User: The target is an mRNA interferase: MGRPGLIWRGEVYYVDLGRPIGHEPAFRRLAVVVSVDILNNGPGGLVIVVPITTASYGLRSHVELEPDGSGLDHTSYARCDQLRVVSVERLSSRQGMIRPDQMRAIDQALRFVLDL
The starting binder is a nanobody: EVQLVESGGRLVRTGGSLRLSCAASGSTSGVLLYGWFRQAPGKEREVVALIFRNVKMTWHADFVKGRFTISRDNAKNTVYLQMNSLKPEDTAVYYCAAANLFANAIYWGQGTQVTVSS
Where does it sit?

Reply: On a largely hydrophobic surface. Its CDR1 meets target L114 and L116, CDR2 covers the patch around target L46, L83 and V85, and CDR3 reaches target V36, I38, D107 and R111. Numbering is sequential along each chain, not an antibody scheme. All structures and binding effects here are computed, not measured.

User: How does the F102→L mutant bind compared with the start?

Reply: It is predicted to bind more weakly. In CDR3, F102 rests against target D107, R111 and L116. The mutant has no reliable placement, so contacts cannot explain the loss. The start remains the template, the best design so far and the base for each new mutant.

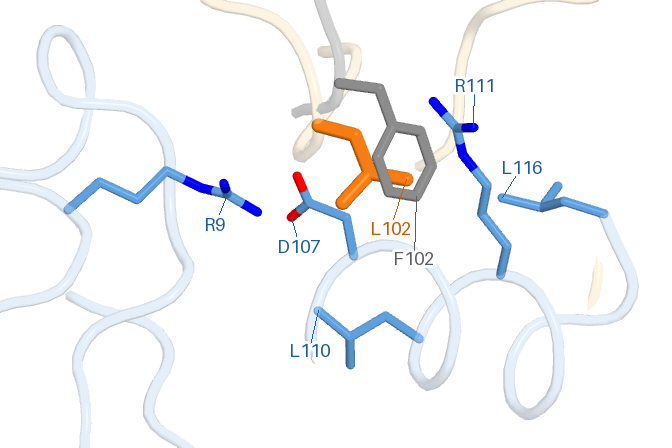
F102→L near target R9, D107, L110, R111 and L116, with the old side chain gray, the new orange and the target's residues blue. Here and below, any dashes link polar atoms that lie close in one sampled model; the text counts only contacts that most of the models share.

User: Would L32→A strengthen the grip?

Reply: Yes, the predicted gain is large. This CDR1 leucine lies against target L114 and L116, whereas alanine only grazes L116. Binder F102 gains target L110, while binder L101 leaves target V36. Removing bulk may let the loops settle better. This becomes the template.

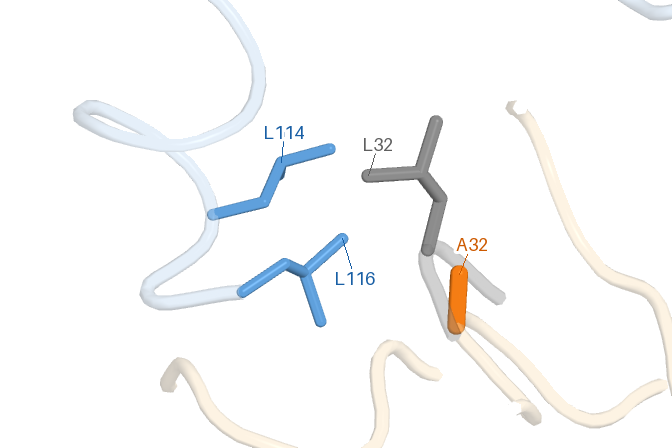
L32→A beside target L114 and L116.

User: What is the impact of N100→V on binding strength?

Reply: Predicted strength decreases, so N100 stays. Either side chain at this CDR3 position merely brushes target V36, leaving the drop unexplained.

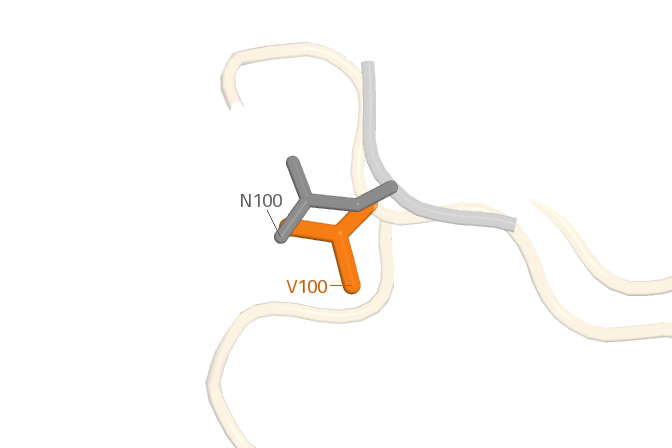
N100→V, with no target residue close enough to draw.

User: With I106→F, would the complex be more or less stable?

Reply: About equally stable in the model. In CDR3, I106 touches target I38 and L39, and the ring adds V36. Binder R53 gains target L116, but binder N54 loses its hydrogen bond to the target D115 backbone, and binder V55 leaves target L114. These changes may cancel out, and the template keeps I106.

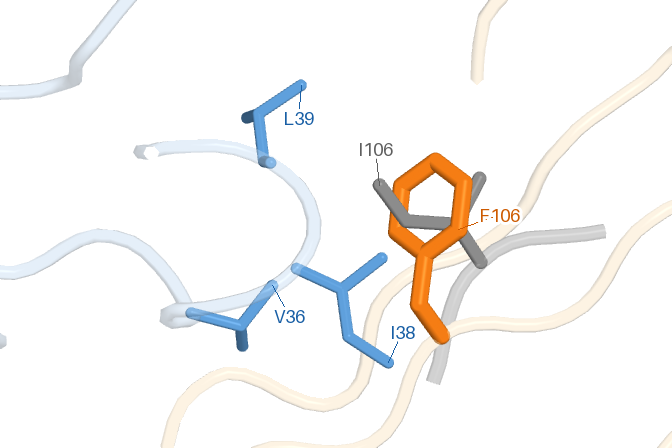
I106→F beside target V36, I38 and L39.

User: What is your verdict on A105→L with I106→S?

Reply: Very unfavourable; predicted binding falls sharply. CDR3 position 105 trades a faint touch on target I38 for one on V36. Small, polar serine gives up isoleucine's packing against target I38 and L39, a plausible cost even though binder F37 picks up L39. Neither mutation is tested alone, and neither is kept.

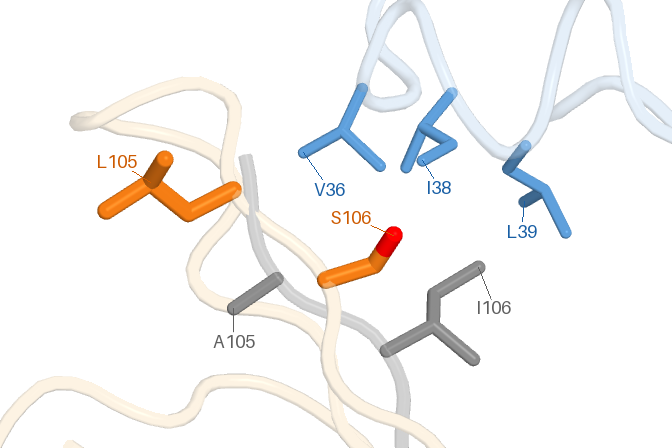
A105→L and I106→S near target V36, I38 and L39.

User: Up, down or flat: how does F102→Y with N104→I affect binding?

Reply: Far down, by prediction. In the template's CDR3, F102 nestles among target D107, L110, R111 and L116, and N104 hydrogen-bonds to the backbone of target D37 and I38. Isoleucine's side chain cannot make such bonds, but the mutant has no dependable pose and the two effects cannot be separated.

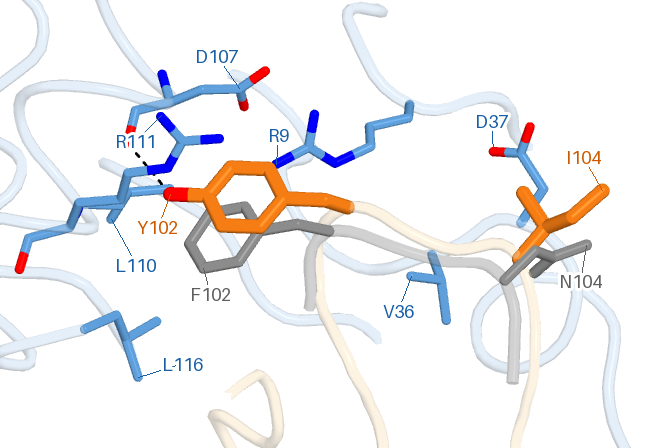
F102→Y and N104→I near target V36, D37, L110 and R111.

User: How does F102→R with N104→M compare with the template?

Reply: It is expected to bind far more weakly, and its placement is uncertain. Putting a charge beside target L110 and L116 could hurt, as could removing the amide that bonds to the target backbone.

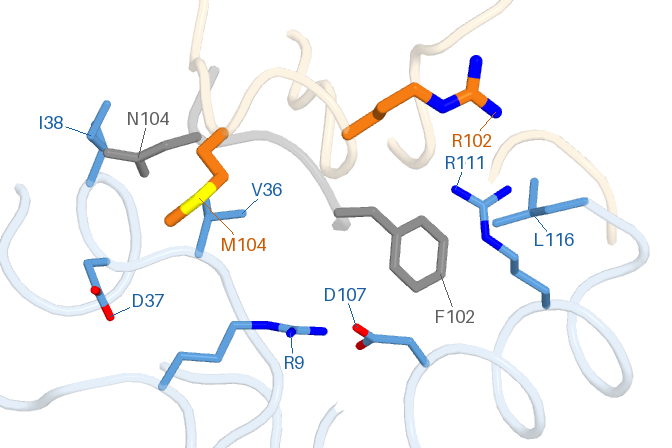
F102→R and N104→M near target D37, I38, D107 and L116.

User: Would L50→R with A103→I tighten the grip?

Reply: No, the modelled grip weakens greatly. L50 in CDR2 leans on target V85, and A103 in CDR3 skims target V36. A buried charge or added bulk might be responsible, but there is no trustworthy pose to check.

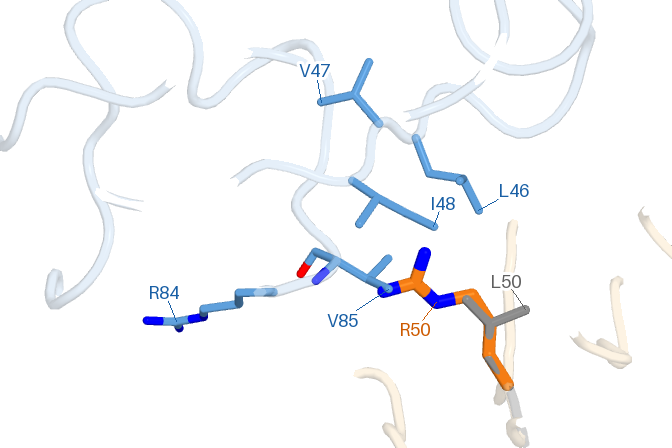
L50→R, overlaid on the template's pose, near target L46, I48 and V85.

User: What does N100→I do to binding strength?

Reply: Computed strength decreases. Isoleucine, like asparagine, hardly reaches target V36, though binder N54 loses its bond to the target D115 backbone. Since valine also loses here, beta-branched side chains may disturb the loop's shape.

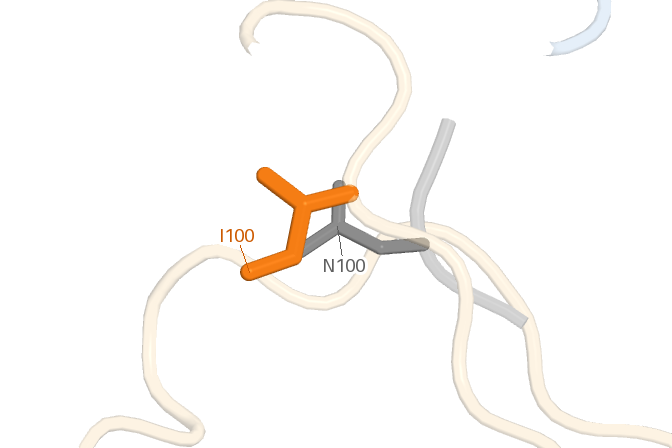
N100→I, with no target residue within drawing distance.

User: Would F52→R make the complex more or less stable?

Reply: Much less stable, the prediction says. This CDR2 ring sits against target L83 and L114. The mutant cannot be placed with confidence, but a charged group probably suits those leucines poorly.

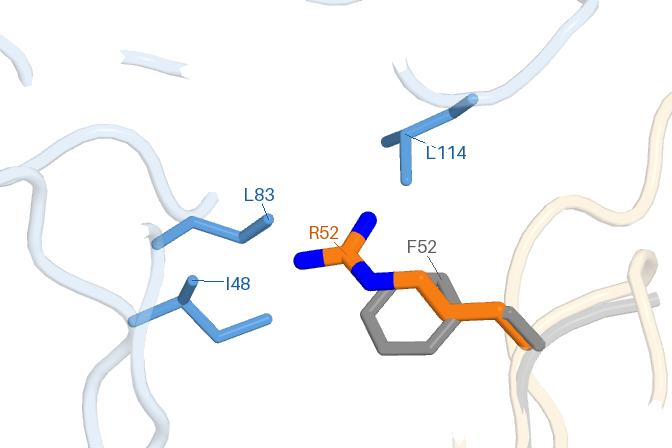
F52→R, overlaid on the template's pose, near target I48, L83 and L114.

User: What verdict does F102→Y get alone?

Reply: Strongly unfavourable; predicted binding drops steeply. Tyrosine keeps target D107 and R111 and adds a hydrogen bond to R111, but loses L110 and L116. Binder N54 also loses its bond to target D115. The new polar contact apparently cannot replace hydrophobic packing. The template still carries only L32→A.

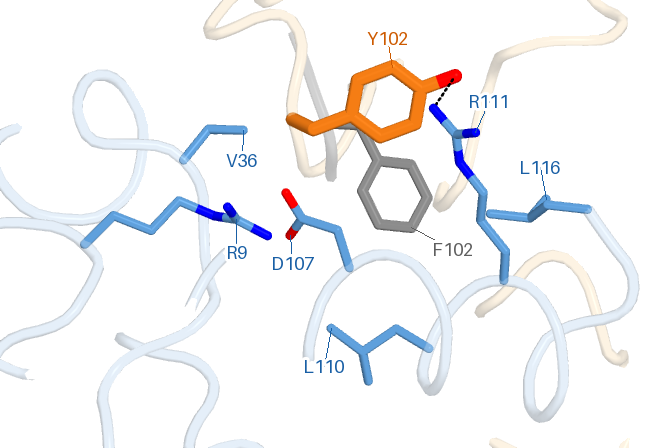
F102→Y among target D107, L110, R111 and L116.

User: Up, down or flat for F102→L on this template?

Reply: Up, in the prediction. Leucine retains the ring's contacts with target D107, L110, R111 and L116, while binder L33 gains target I48 and binder F37 gains target L39. The same mutation loses when the binder has L32, so A32 seems to permit a fit that suits leucine. The template now carries both mutations.

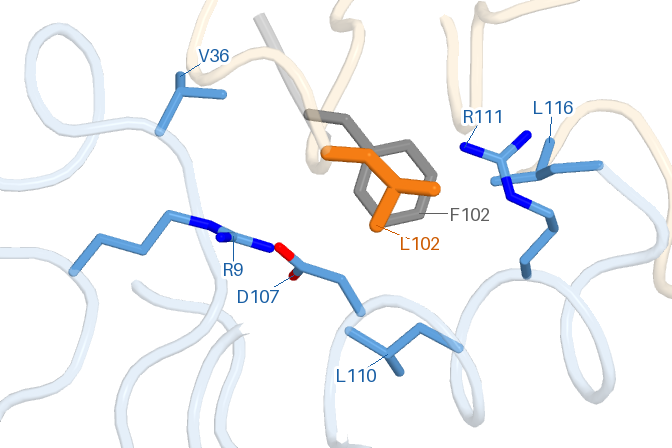
F102→L among target D107, L110, R111 and L116.

User: How does the N54→K mutant compare?

Reply: It is predicted to bind much as the template does. In CDR2, lysine preserves asparagine's backbone hydrogen bond and packing with target D115 and adds a salt bridge to it, while binder I106 leaves target L39. Salt bridges exposed to water often add little, which may apply here. N54 stays.

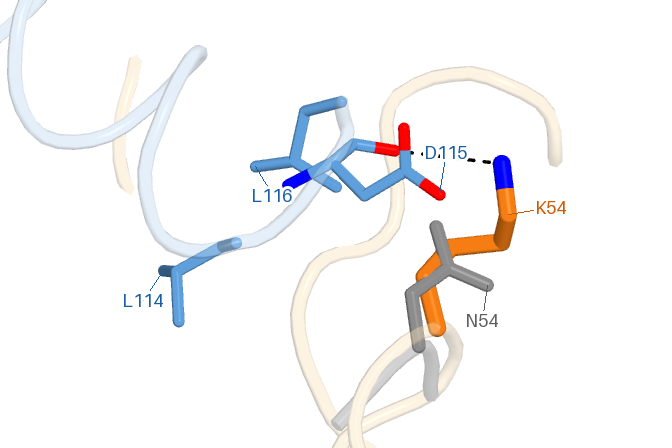
N54→K beside target L114, D115 and L116.

User: Would N104→M alone improve the grip?

Reply: No, the computed grip is far weaker. N104 fits against target R9, V36 and D37, hydrogen-bonding to both backbone and side chain of D37. The mutant finds no convincing pose, probably because methionine cannot replace those bonds.

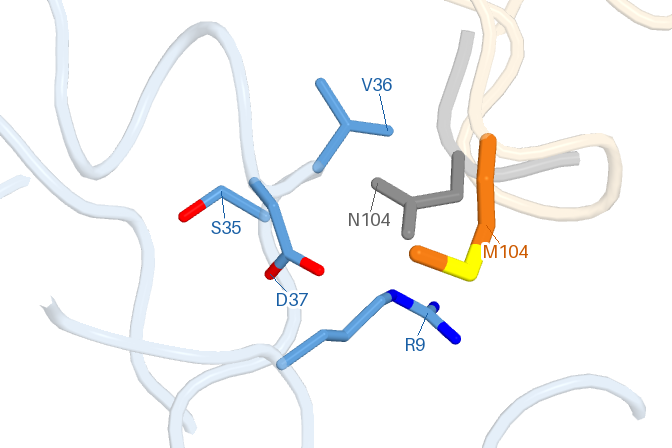
N104→M near target R9, S35, V36 and D37.

User: What impact does A32→M have?

Reply: Predicted binding strength decreases sharply. Alanine touches target L116, and methionine adds L114. However, binder L33 and L101 lose target I48, and binder N54 loses packing on target D115, despite a new backbone bond between binder R45 and target G44. As with leucine, bulk here seems to unseat other contacts.

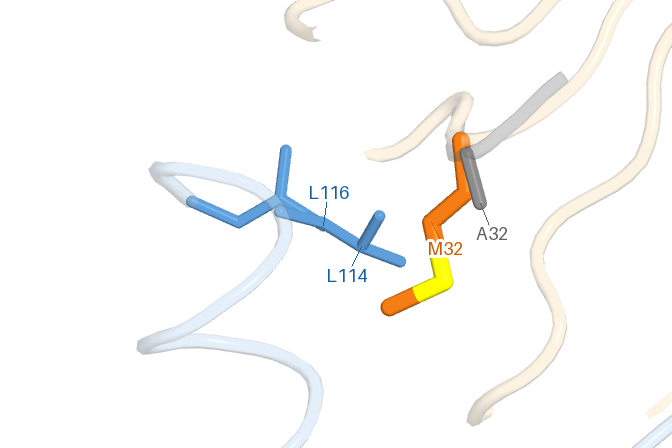
A32→M beside target L114 and L116.

User: With N54→A and L102→D, is the complex more or less stable?

Reply: Far less stable as modelled, with no reliable placement. Alanine removes the amide that bonds to target D115, and aspartate brings negative charge toward target D107, L110 and L116. Either could contribute, and the template stands.

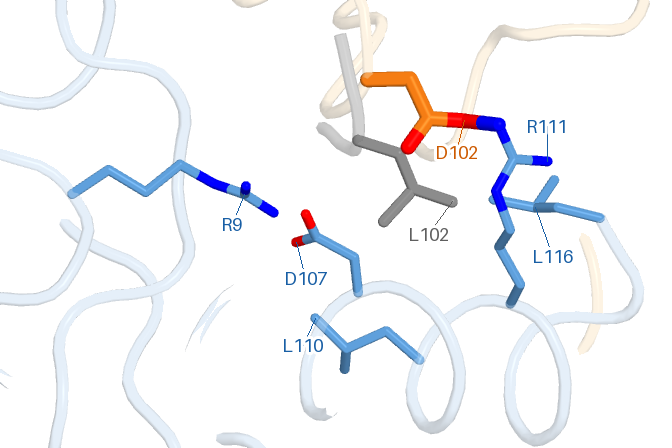
L102→D near target D107, L110, R111 and L116.

User: What is the verdict on V55→I with A99→I?

Reply: Favourable; predicted binding goes up. CDR2 position 55 stays against target L114, while I99 in CDR3 reaches target V36, where alanine has no steady contact. Binder F52 gains target V85, and binder N54 adds a bond to the target L114 backbone. Binder R45, L50 and L101 lose target P43, V85 and I48, respectively. Fuller hydrophobic packing may explain the gain, though neither mutation can be credited alone. Both join the template.

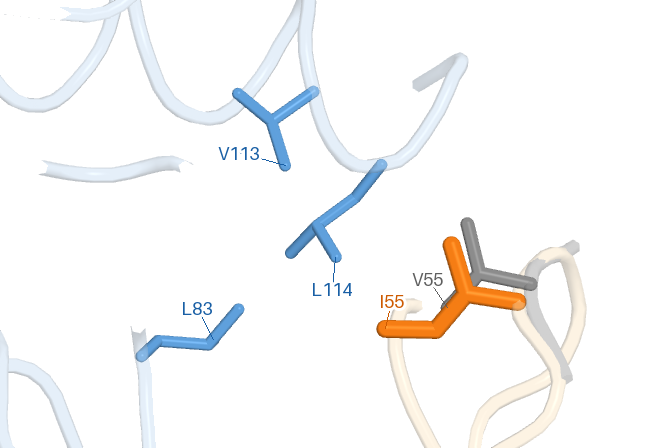
V55→I near target L83, V113 and L114.

User: Up, down or flat for N54→Y with I106→M?

Reply: Flat, by prediction. Tyrosine gives up bonds to the target L114 and D115 backbone and lies against D115 and L116. Methionine extends contact from target I38 to V36 and L39. Binder R45 and L50 regain their contacts, while binder F52 loses target V85. Added packing may offset the lost bonds, and the template is unchanged.

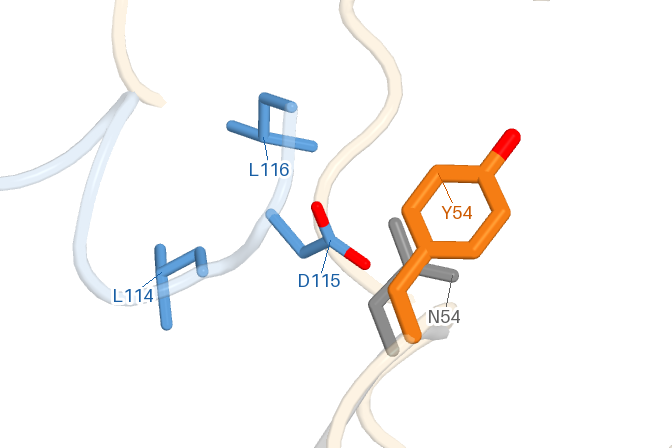
N54→Y beside target L114, D115 and L116.

User: Which design is best overall?

Reply: The one with L32→A, V55→I, A99→I and F102→L, which has a confidently modelled interface and is predicted to bind far better than the start: EVQLVESGGRLVRTGGSLRLSCAASGSTSGVALYGWFRQAPGKEREVVALIFRNIKMTWHADFVKGRFTISRDNAKNTVYLQMNSLKPEDTAVYYCAAINLLANAIYWGQGTQVTVSS

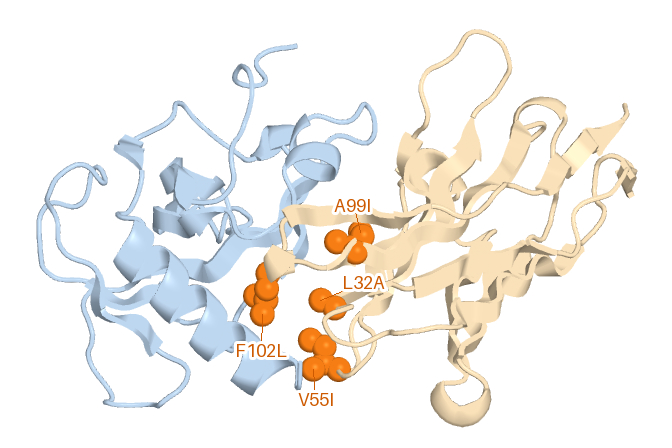
The final complex, target pale blue and binder pale orange, with side chains that differ from the start as orange spheres.

User: What does this target want from a binder?

Reply: The predictions favor hydrophobic packing with a polar anchor. Binder L102 fits against target L110 and L116, binder F52, I55 and W59 cover target L46, L83, V85 and L114, and binder I99 and I106 meet target V36 and I38. The anchor is binder N104, hydrogen-bonded to target D37.

On the binder, they also favor a small residue at 32, with leucine beating phenylalanine at 102 only alongside it. Position 54 appears tolerant, and 106 accepts other large hydrophobic side chains. They disfavor bulk at 32, arginine at 52, valine or isoleucine at 100, tyrosine and possibly charge at 102, and hydrophobic replacements for N104.